User: The target is a carrier domain-containing protein from Streptomyces, possibly just one domain of it.

Target sequence: MEQAATGTEETTLTAVRDVVAPLWCEALQVPEVADADDFFALGGHSLAALHVMTTVEQTYQVELGGVRDIWENPTLGEFVAAVAALVTDPAE

Starting minibinder, 68 residues: SSFIEDLRDYFVLLEAIEQLRRQLTPQDRRDIERVLDEIDRAPRREVGRVVQKLWKLLKRIVRRLINQ

Predicted complex (target, then binder):
């Protein structure tokens, strides 16, 4: 199987992560975050989550489905994957 | 989404409102109160829709505060 689609998805994930990780760092007041880190375990609260989601929507001109997007995808890796999926296919 | 999930979302947004409390303008407070009153009157099947209104309102407020 060719890996061209995998390479494109990996590039999108990396680009989204490079945007999202600093937003988490700012919101959580920590110097760095890893893909396995949980937003709420690091001290994130509802307003911090709202700030991150609002900034992501503004940056990519997408609409997140609601509050649940970060509560049900609470690790950096999960949230980045959810955002990347929207950036790749914003219509559906 | 189920009614229980809608209530969870609602309580998350109430927490966000409390955290924003000192940054809200009088207009913001009136707008929020209107949506909260609508949620109080809503039948179970409409709660999700009205919670979505509250979500959109809070996003507008946060966007304004970011851009000041």
């Amino acid at each position: 199987m060719e890996q061209a689609a995998t390479g494109t998805e990996e590039t999108t994930l990396t680009a989204v992560r490079d945007v999202v990780a600093p937003l988490w760092c700012e919101a959580l007041q920590v110097p760095e975050v890893a893909d396995a880190d949980d937003f709420f375990a690091l001290g994130g609260h509802s307003l911090a989550a709202l700030h991150v989601m609002t900034t992501v929507e503004q940056t990519y001109q997408v609409e997140l489905g609601g509050v649940r997007d970060i509560w049900e995808n609470p690790t950096l890796g999960e949230f980045v994957a959810a955002v990347a999926a929207l950036v790749t296919d914003p219509a559906e | 989404s189920s009614f229980i999930e809608d209530l969870r979302d609602y309580f998350v947004l109430l927490e966000a409102i409390e955290q924003l409390r000192r940054q809200l303008t009088p207009q913001d407070r009136r707008d929020i109160e209107r949506v909260l009153d609508e949620i109080d009157r809503a039948p179970r099947r409409e709660v999700g829709r009205v919670v979505q209104k509250l979500w959109k309102l809070l996003k507008r407020i946060v966007r304004r505060l970011i851009n000041q």

Where do they meet?

Model: Binder helices 1 and 3 lie against a mostly helical site. The target offers nonpolar L47, L50, M53, V67 and W71, alongside polar H45, S46 and Q58 and charged E57 and R68. All structures and effects here are computed predictions, with no binding measured. Each step mutates the current lead, the best design so far.

User: What does W55F do? Binder W55, in helix 3, rests against target L50, M53, G66 and V67.

Model: It is predicted to be tolerated, without a gain, so the starting design remains the current lead. Phenylalanine keeps the same partners, and binder L58 now meets target L50. A smaller aromatic ring apparently covers this patch adequately.

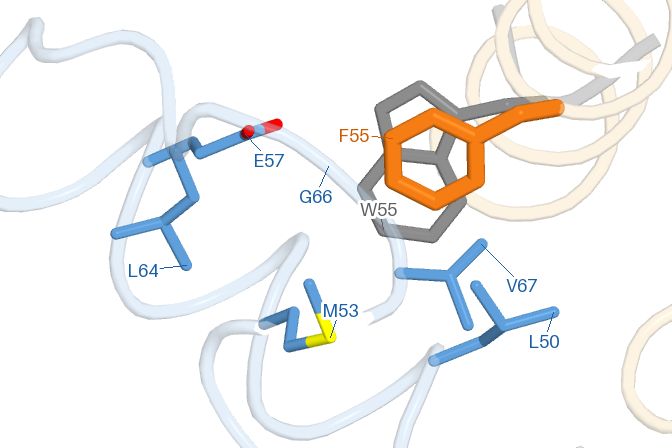
Binder W55F, with the old side chain gray, the new one orange, and target residues including L50, M53 and V67 blue. Here and below, any dashes link polar atoms that lie close in one sampled model; the description keeps to bonds found in a majority of the models.

User: And V62Q? This helix 3 valine sits against target L50, H51 and T54.

Model: The mutation is predicted to impair binding and is dropped. The binder can no longer be placed reliably, so its contacts are unknown. A longer, polar side chain probably suits this partly nonpolar spot poorly.

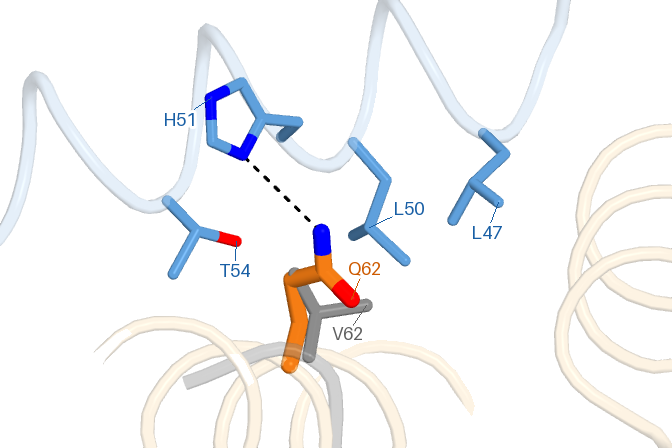
Binder V62Q beside target L47, L50, H51 and T54.

User: One turn along, binder I66 only grazes target H51 and T55. What about I66V?

Model: It is predicted to be damaging, so isoleucine stays. No dependable arrangement of the complex emerges. Such light contacts do not explain why losing one methyl group matters.

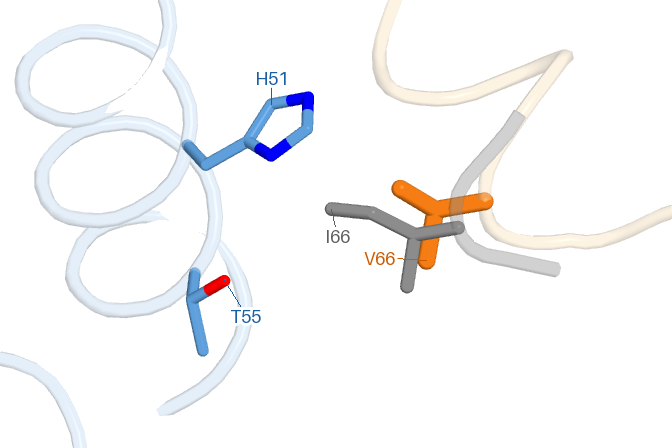
Binder I66V near target H51 and T55.

User: Binder R63, also in helix 3, leans on target T54 and Q58. How does R63K fare?

Model: Predicted binding is essentially unchanged, and the current lead keeps arginine. Lysine touches target Q58 but not T54, which suggests that another long, positive side chain can serve here.

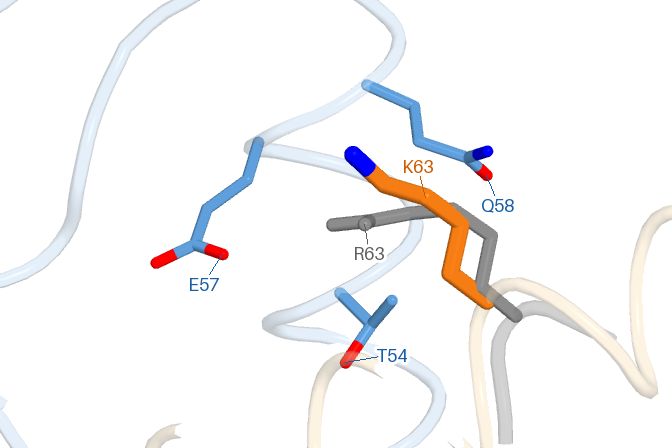
Binder R63K with target T54, E57 and Q58.

User: In helix 1, binder V12 touches target V67 and W71, and its backbone hydrogen-bonds to S46. What follows from V12F?

Model: This is predicted to improve binding, and it becomes the current lead. F12 keeps those contacts and also reaches target F40 and A49, while binder L58 meets target L50. The larger ring likely fills nonpolar space that valine leaves empty.

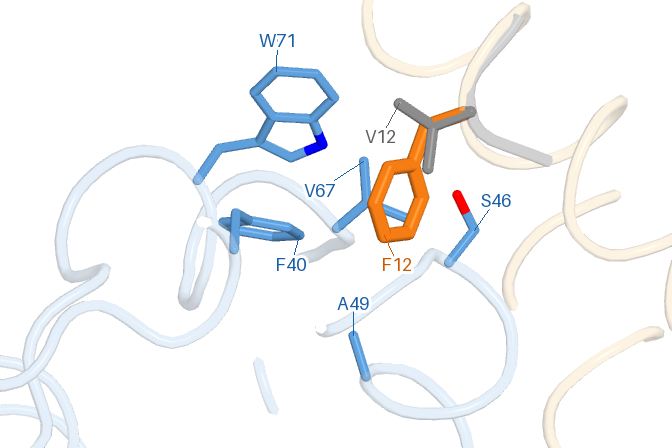
Binder V12F among target F40, S46, A49, V67 and W71.

User: Binder A16, a turn further on, lies against target S46. What does A16Q do?

Model: It is predicted to be severely damaging and is discarded. There is no trustworthy pose to inspect, but a long, polar side chain may be hard to accommodate so close to the target.

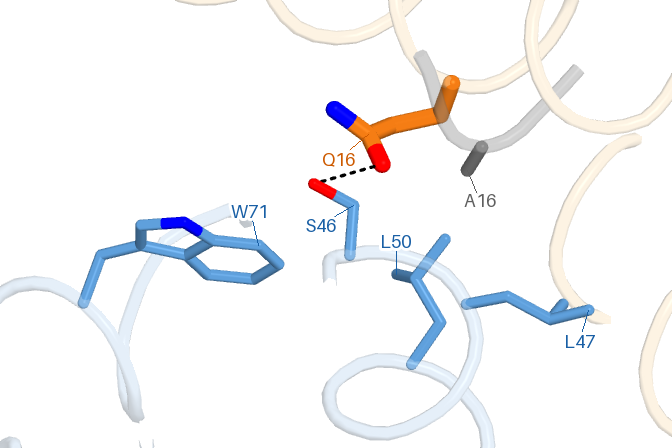
Binder A16Q with target S46, L47, L50 and W71.

User: What about D9S? In helix 1, binder D9 touches target V67 and forms a salt bridge with R68.

Model: Serine is predicted to be tolerated, leaving the current lead as it is. It only brushes target V67 and W71, and the salt bridges to target R68 from binder positions 6 and 9 both disappear. Those charge pairs seem to bring little net benefit.

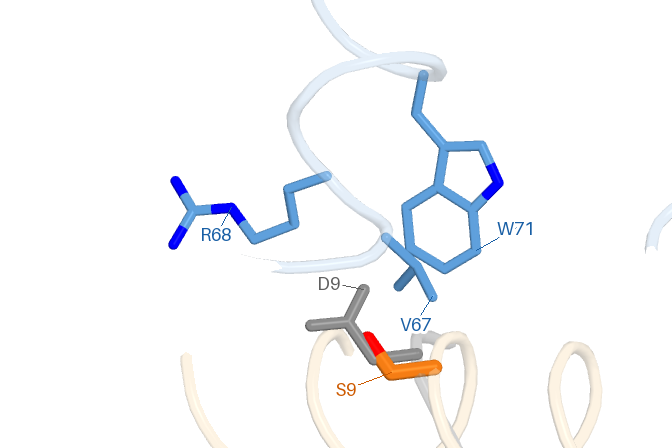
Binder D9S near target V67, R68 and W71.

User: Take D6E, A16L, W55I and R63L together. Binder D6 pairs with target R68, A16 touches S46, W55 covers the patch around M53, and R63 contacts T54 and Q58 while pairing with E57.

Model: The combination is predicted to impair binding greatly, and none of it is kept. The binder finds no convincing placement. Leucine might crowd position 16, or position 55 might miss its ring, but no single mutation can be blamed.

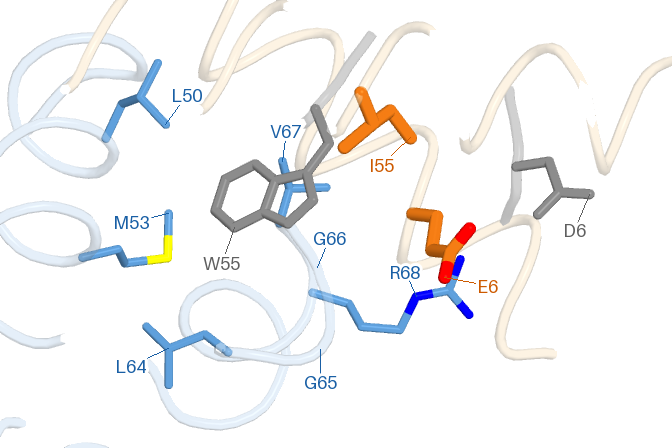
Binder W55I and D6E, laid onto the earlier design's pose, with target residues including L50, M53, V67 and R68.

User: And A16L with Q19M, W55Y and K59R? Binder A16 and W55 sit as before. Q19 nestles against target H45 and L47, hydrogen-bonding to H45 and the L47 backbone, and K59 forms a salt bridge with target E57.

Model: This set is predicted to be highly damaging and is also dropped, with no reliable pose. Methionine cannot reproduce glutamine's hydrogen bonds, and A16L is common to both sets, though neither is isolated as the cause.

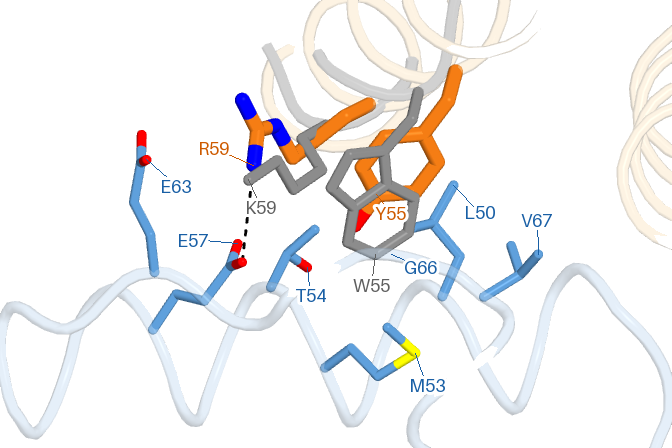
Binder W55Y and K59R with target residues including L50, M53, E57 and V67.

User: Binder F12 contacts target F40, S46, A49, V67 and W71. What happens with F12Y?

Model: Tyrosine is predicted to impair binding, so F12 stays. Only the packing against target W71 and the backbone hydrogen bond to S46 survive. Binder Q52 also loses its hydrogen bond to target G65, and binder R63 leaves target T54. The added hydroxyl probably fits badly in this nonpolar pocket.

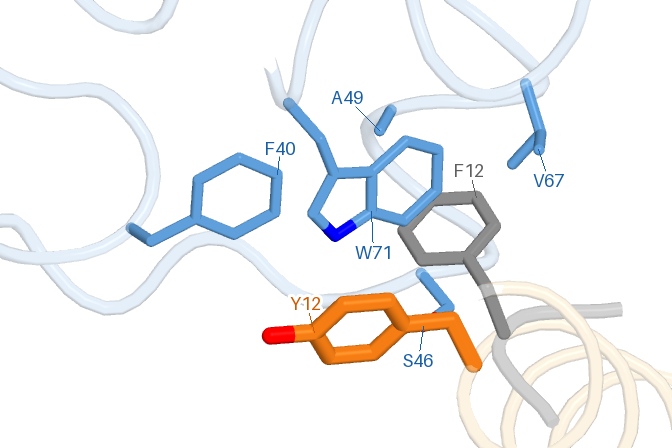
Binder F12Y among target F40, S46, A49, V67 and W71.

User: Binder Q52, in helix 3, hydrogen-bonds to the backbone of target G65. What about Q52E?

Model: The predicted effect is neutral, and the current lead is unchanged. Glutamate makes no lasting contact with the target, and binder L13 loses touch with target V67. The hydrogen bond appears dispensable.

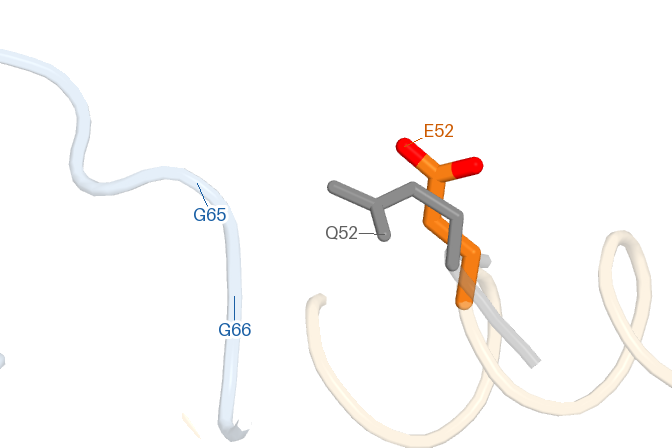
Binder Q52E beside target G65 and G66.

User: What if one step combines D9S, T25S, Q52E and W55F? Binder D9 contacts target V67 and R68, Q52 bonds to G65, and W55 covers L50, M53, G66 and V67. Binder T25 is in a loop, with no stable target contact.

Model: Together they are predicted to be strongly advantageous, and all four enter the current lead. S9 rests on target V67 and W71, while E52 touches G66 and hydrogen-bonds to the V67 backbone. F55 keeps tryptophan's partners, and both it and binder F12 now reach target I70. S25 stays out of steady contact.

The smaller residues at 9 and 55 may let the helices settle closer. Three of these mutations are neutral singly, which suggests cooperation, although T25S has no separate test.

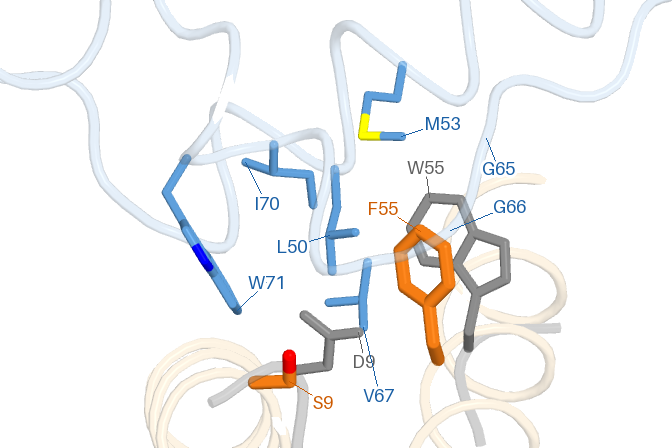
Binder W55F and D9S with target residues including L50, M53, V67, I70 and W71.

User: How about R8E, S9R, F55Q and L58F? Binder R8 lies on target W71, S9 on V67 and W71, F55 on the patch that includes I70, and L58 on L50.

Model: Binding is predicted to be badly impaired, so the current lead stands. No credible complex results. Making position 55 polar could spoil its packing, and arginine at 9 could be repelled by target R68, but the four effects cannot be separated.

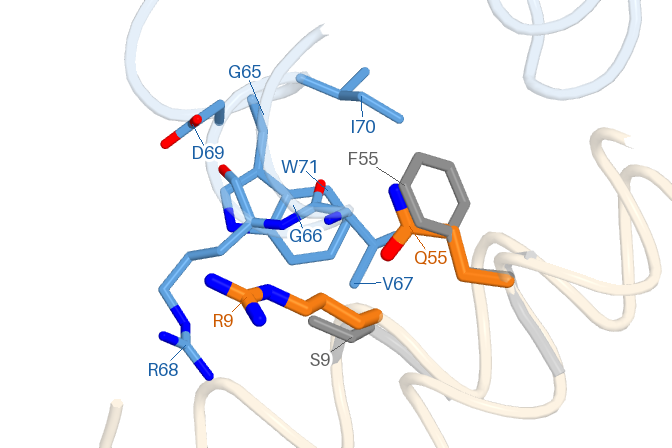
Binder F55Q and S9R, laid onto the earlier design's pose, with target residues including V67, R68, I70 and W71.

User: Binder S9 touches target V67 and W71. What does S9D do alone, restoring the original residue?

Model: It is predicted to be very damaging, and serine is retained. Aspartate keeps target V67 and regains the R68 salt bridge, but loses W71. Binder E52 loses its backbone bond to target V67, F55 leaves target I70, and binder R8 ends up near the like-charged target R68. Serine therefore matters in this background, probably by permitting close packing that is worth more than the salt bridge.

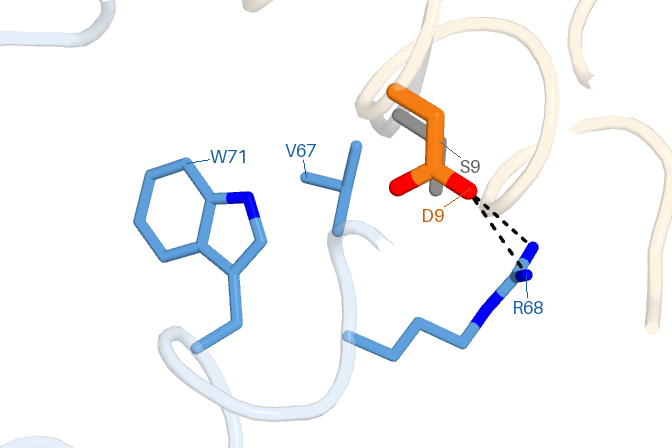
Binder S9D near target V67, R68 and W71.

User: Binder A16 still touches only target S46. What about A16V?

Model: Valine is predicted to be advantageous and joins the current lead. It contacts target L47 and L50 as well as S46. Binder E5 gains packing and S9 a hydrogen bond with target W71, and binder K59 reaches target L50. In exchange, binder S1 loses a hydrogen bond to target R68, while target S46 loses its bond to the F12 backbone and its packing with binder E15. A compact nonpolar group seems to fill a gap that cannot take glutamine.

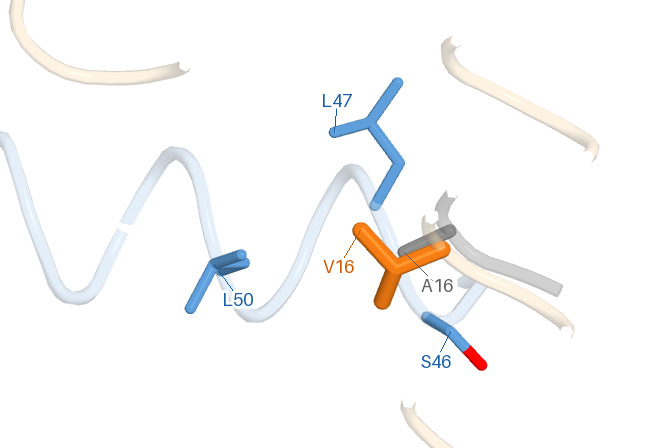
Binder A16V beside target S46, L47 and L50.

User: Binder S9 now touches target V67 and hydrogen-bonds to W71. How does S9D fare here?

Model: Again it is predicted to impair binding sharply, and S9 stays. Aspartate touches target V67 and pairs with R68, but the W71 hydrogen bond goes. Binder E5 also leaves target W71, and F55 leaves target I70. The repeated loss of I70 suggests that position 9 influences how the other helix sits.

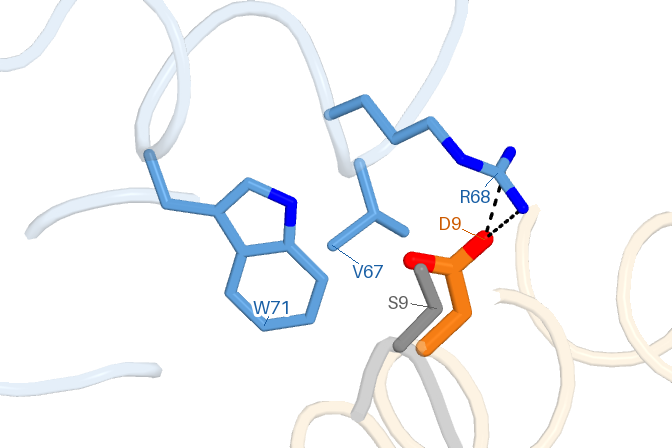
Binder S9D with target V67, R68 and W71.

User: And E5D? Binder E5, in helix 1, forms a salt bridge with target R68, touches W71 and lies near the like-charged E72.

Model: It is predicted to be tolerated but no better, so E5 remains. Aspartate keeps all three relationships and also presses against target R68. Side-chain length seems to matter little here.

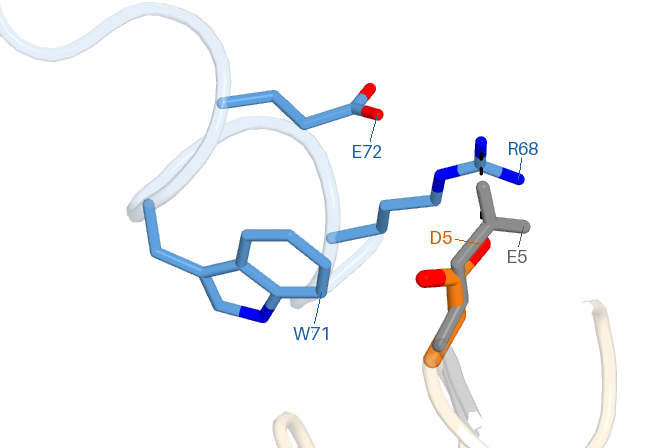
Binder E5D near target R68, W71 and E72.

User: Which design comes out best overall?

Model: The one carrying D9S, V12F, A16V, T25S, Q52E and W55F. It is predicted to bind far better than the starting design, with a confidently modelled interface.

Its sequence: SSFIEDLRSYFFLLEVIEQLRRQLSPQDRRDIERVLDEIDRAPRREVGRVVEKLFKLLKRIVRRLINQ

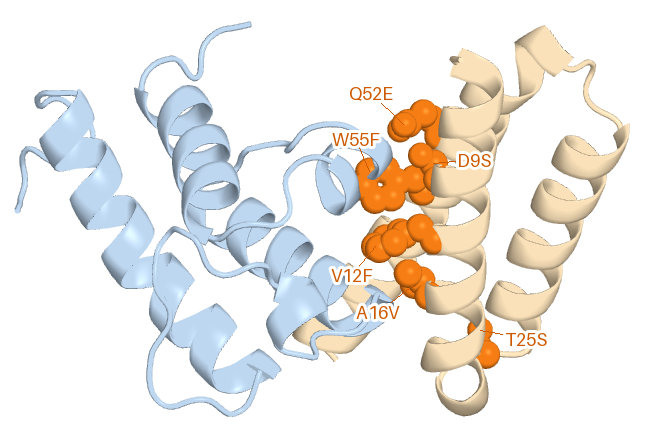
The whole final complex, with the target pale blue, the binder pale orange, and side chains that differ from the start as orange spheres.

User: What does this target want from a binder?

Model: The predictions favor a closely fitted nonpolar core. Phenylalanine at binder position 12 meets target F40, V67, I70 and W71, and another at 55 covers target L50, M53, V67 and I70. Valine suits position 16, against target L47 and L50. Once the accompanying mutations are present, a small, neutral serine is preferred at 9, beside target W71. Binder V62 and I66, near target H51 and T54, are best retained.

Polar contacts surround this core: binder Q19 with target H45, E15 with S46, K59 and R63 with E57, and E5 with R68. Swaps that preserve charge are predicted to be tolerated at binder positions 5 and 63, while the others have no individual test.

The predictions disfavor tyrosine at 12, glutamine at 16 or 62, valine at 66, and aspartate at 9 where its salt bridge comes at the expense of core packing.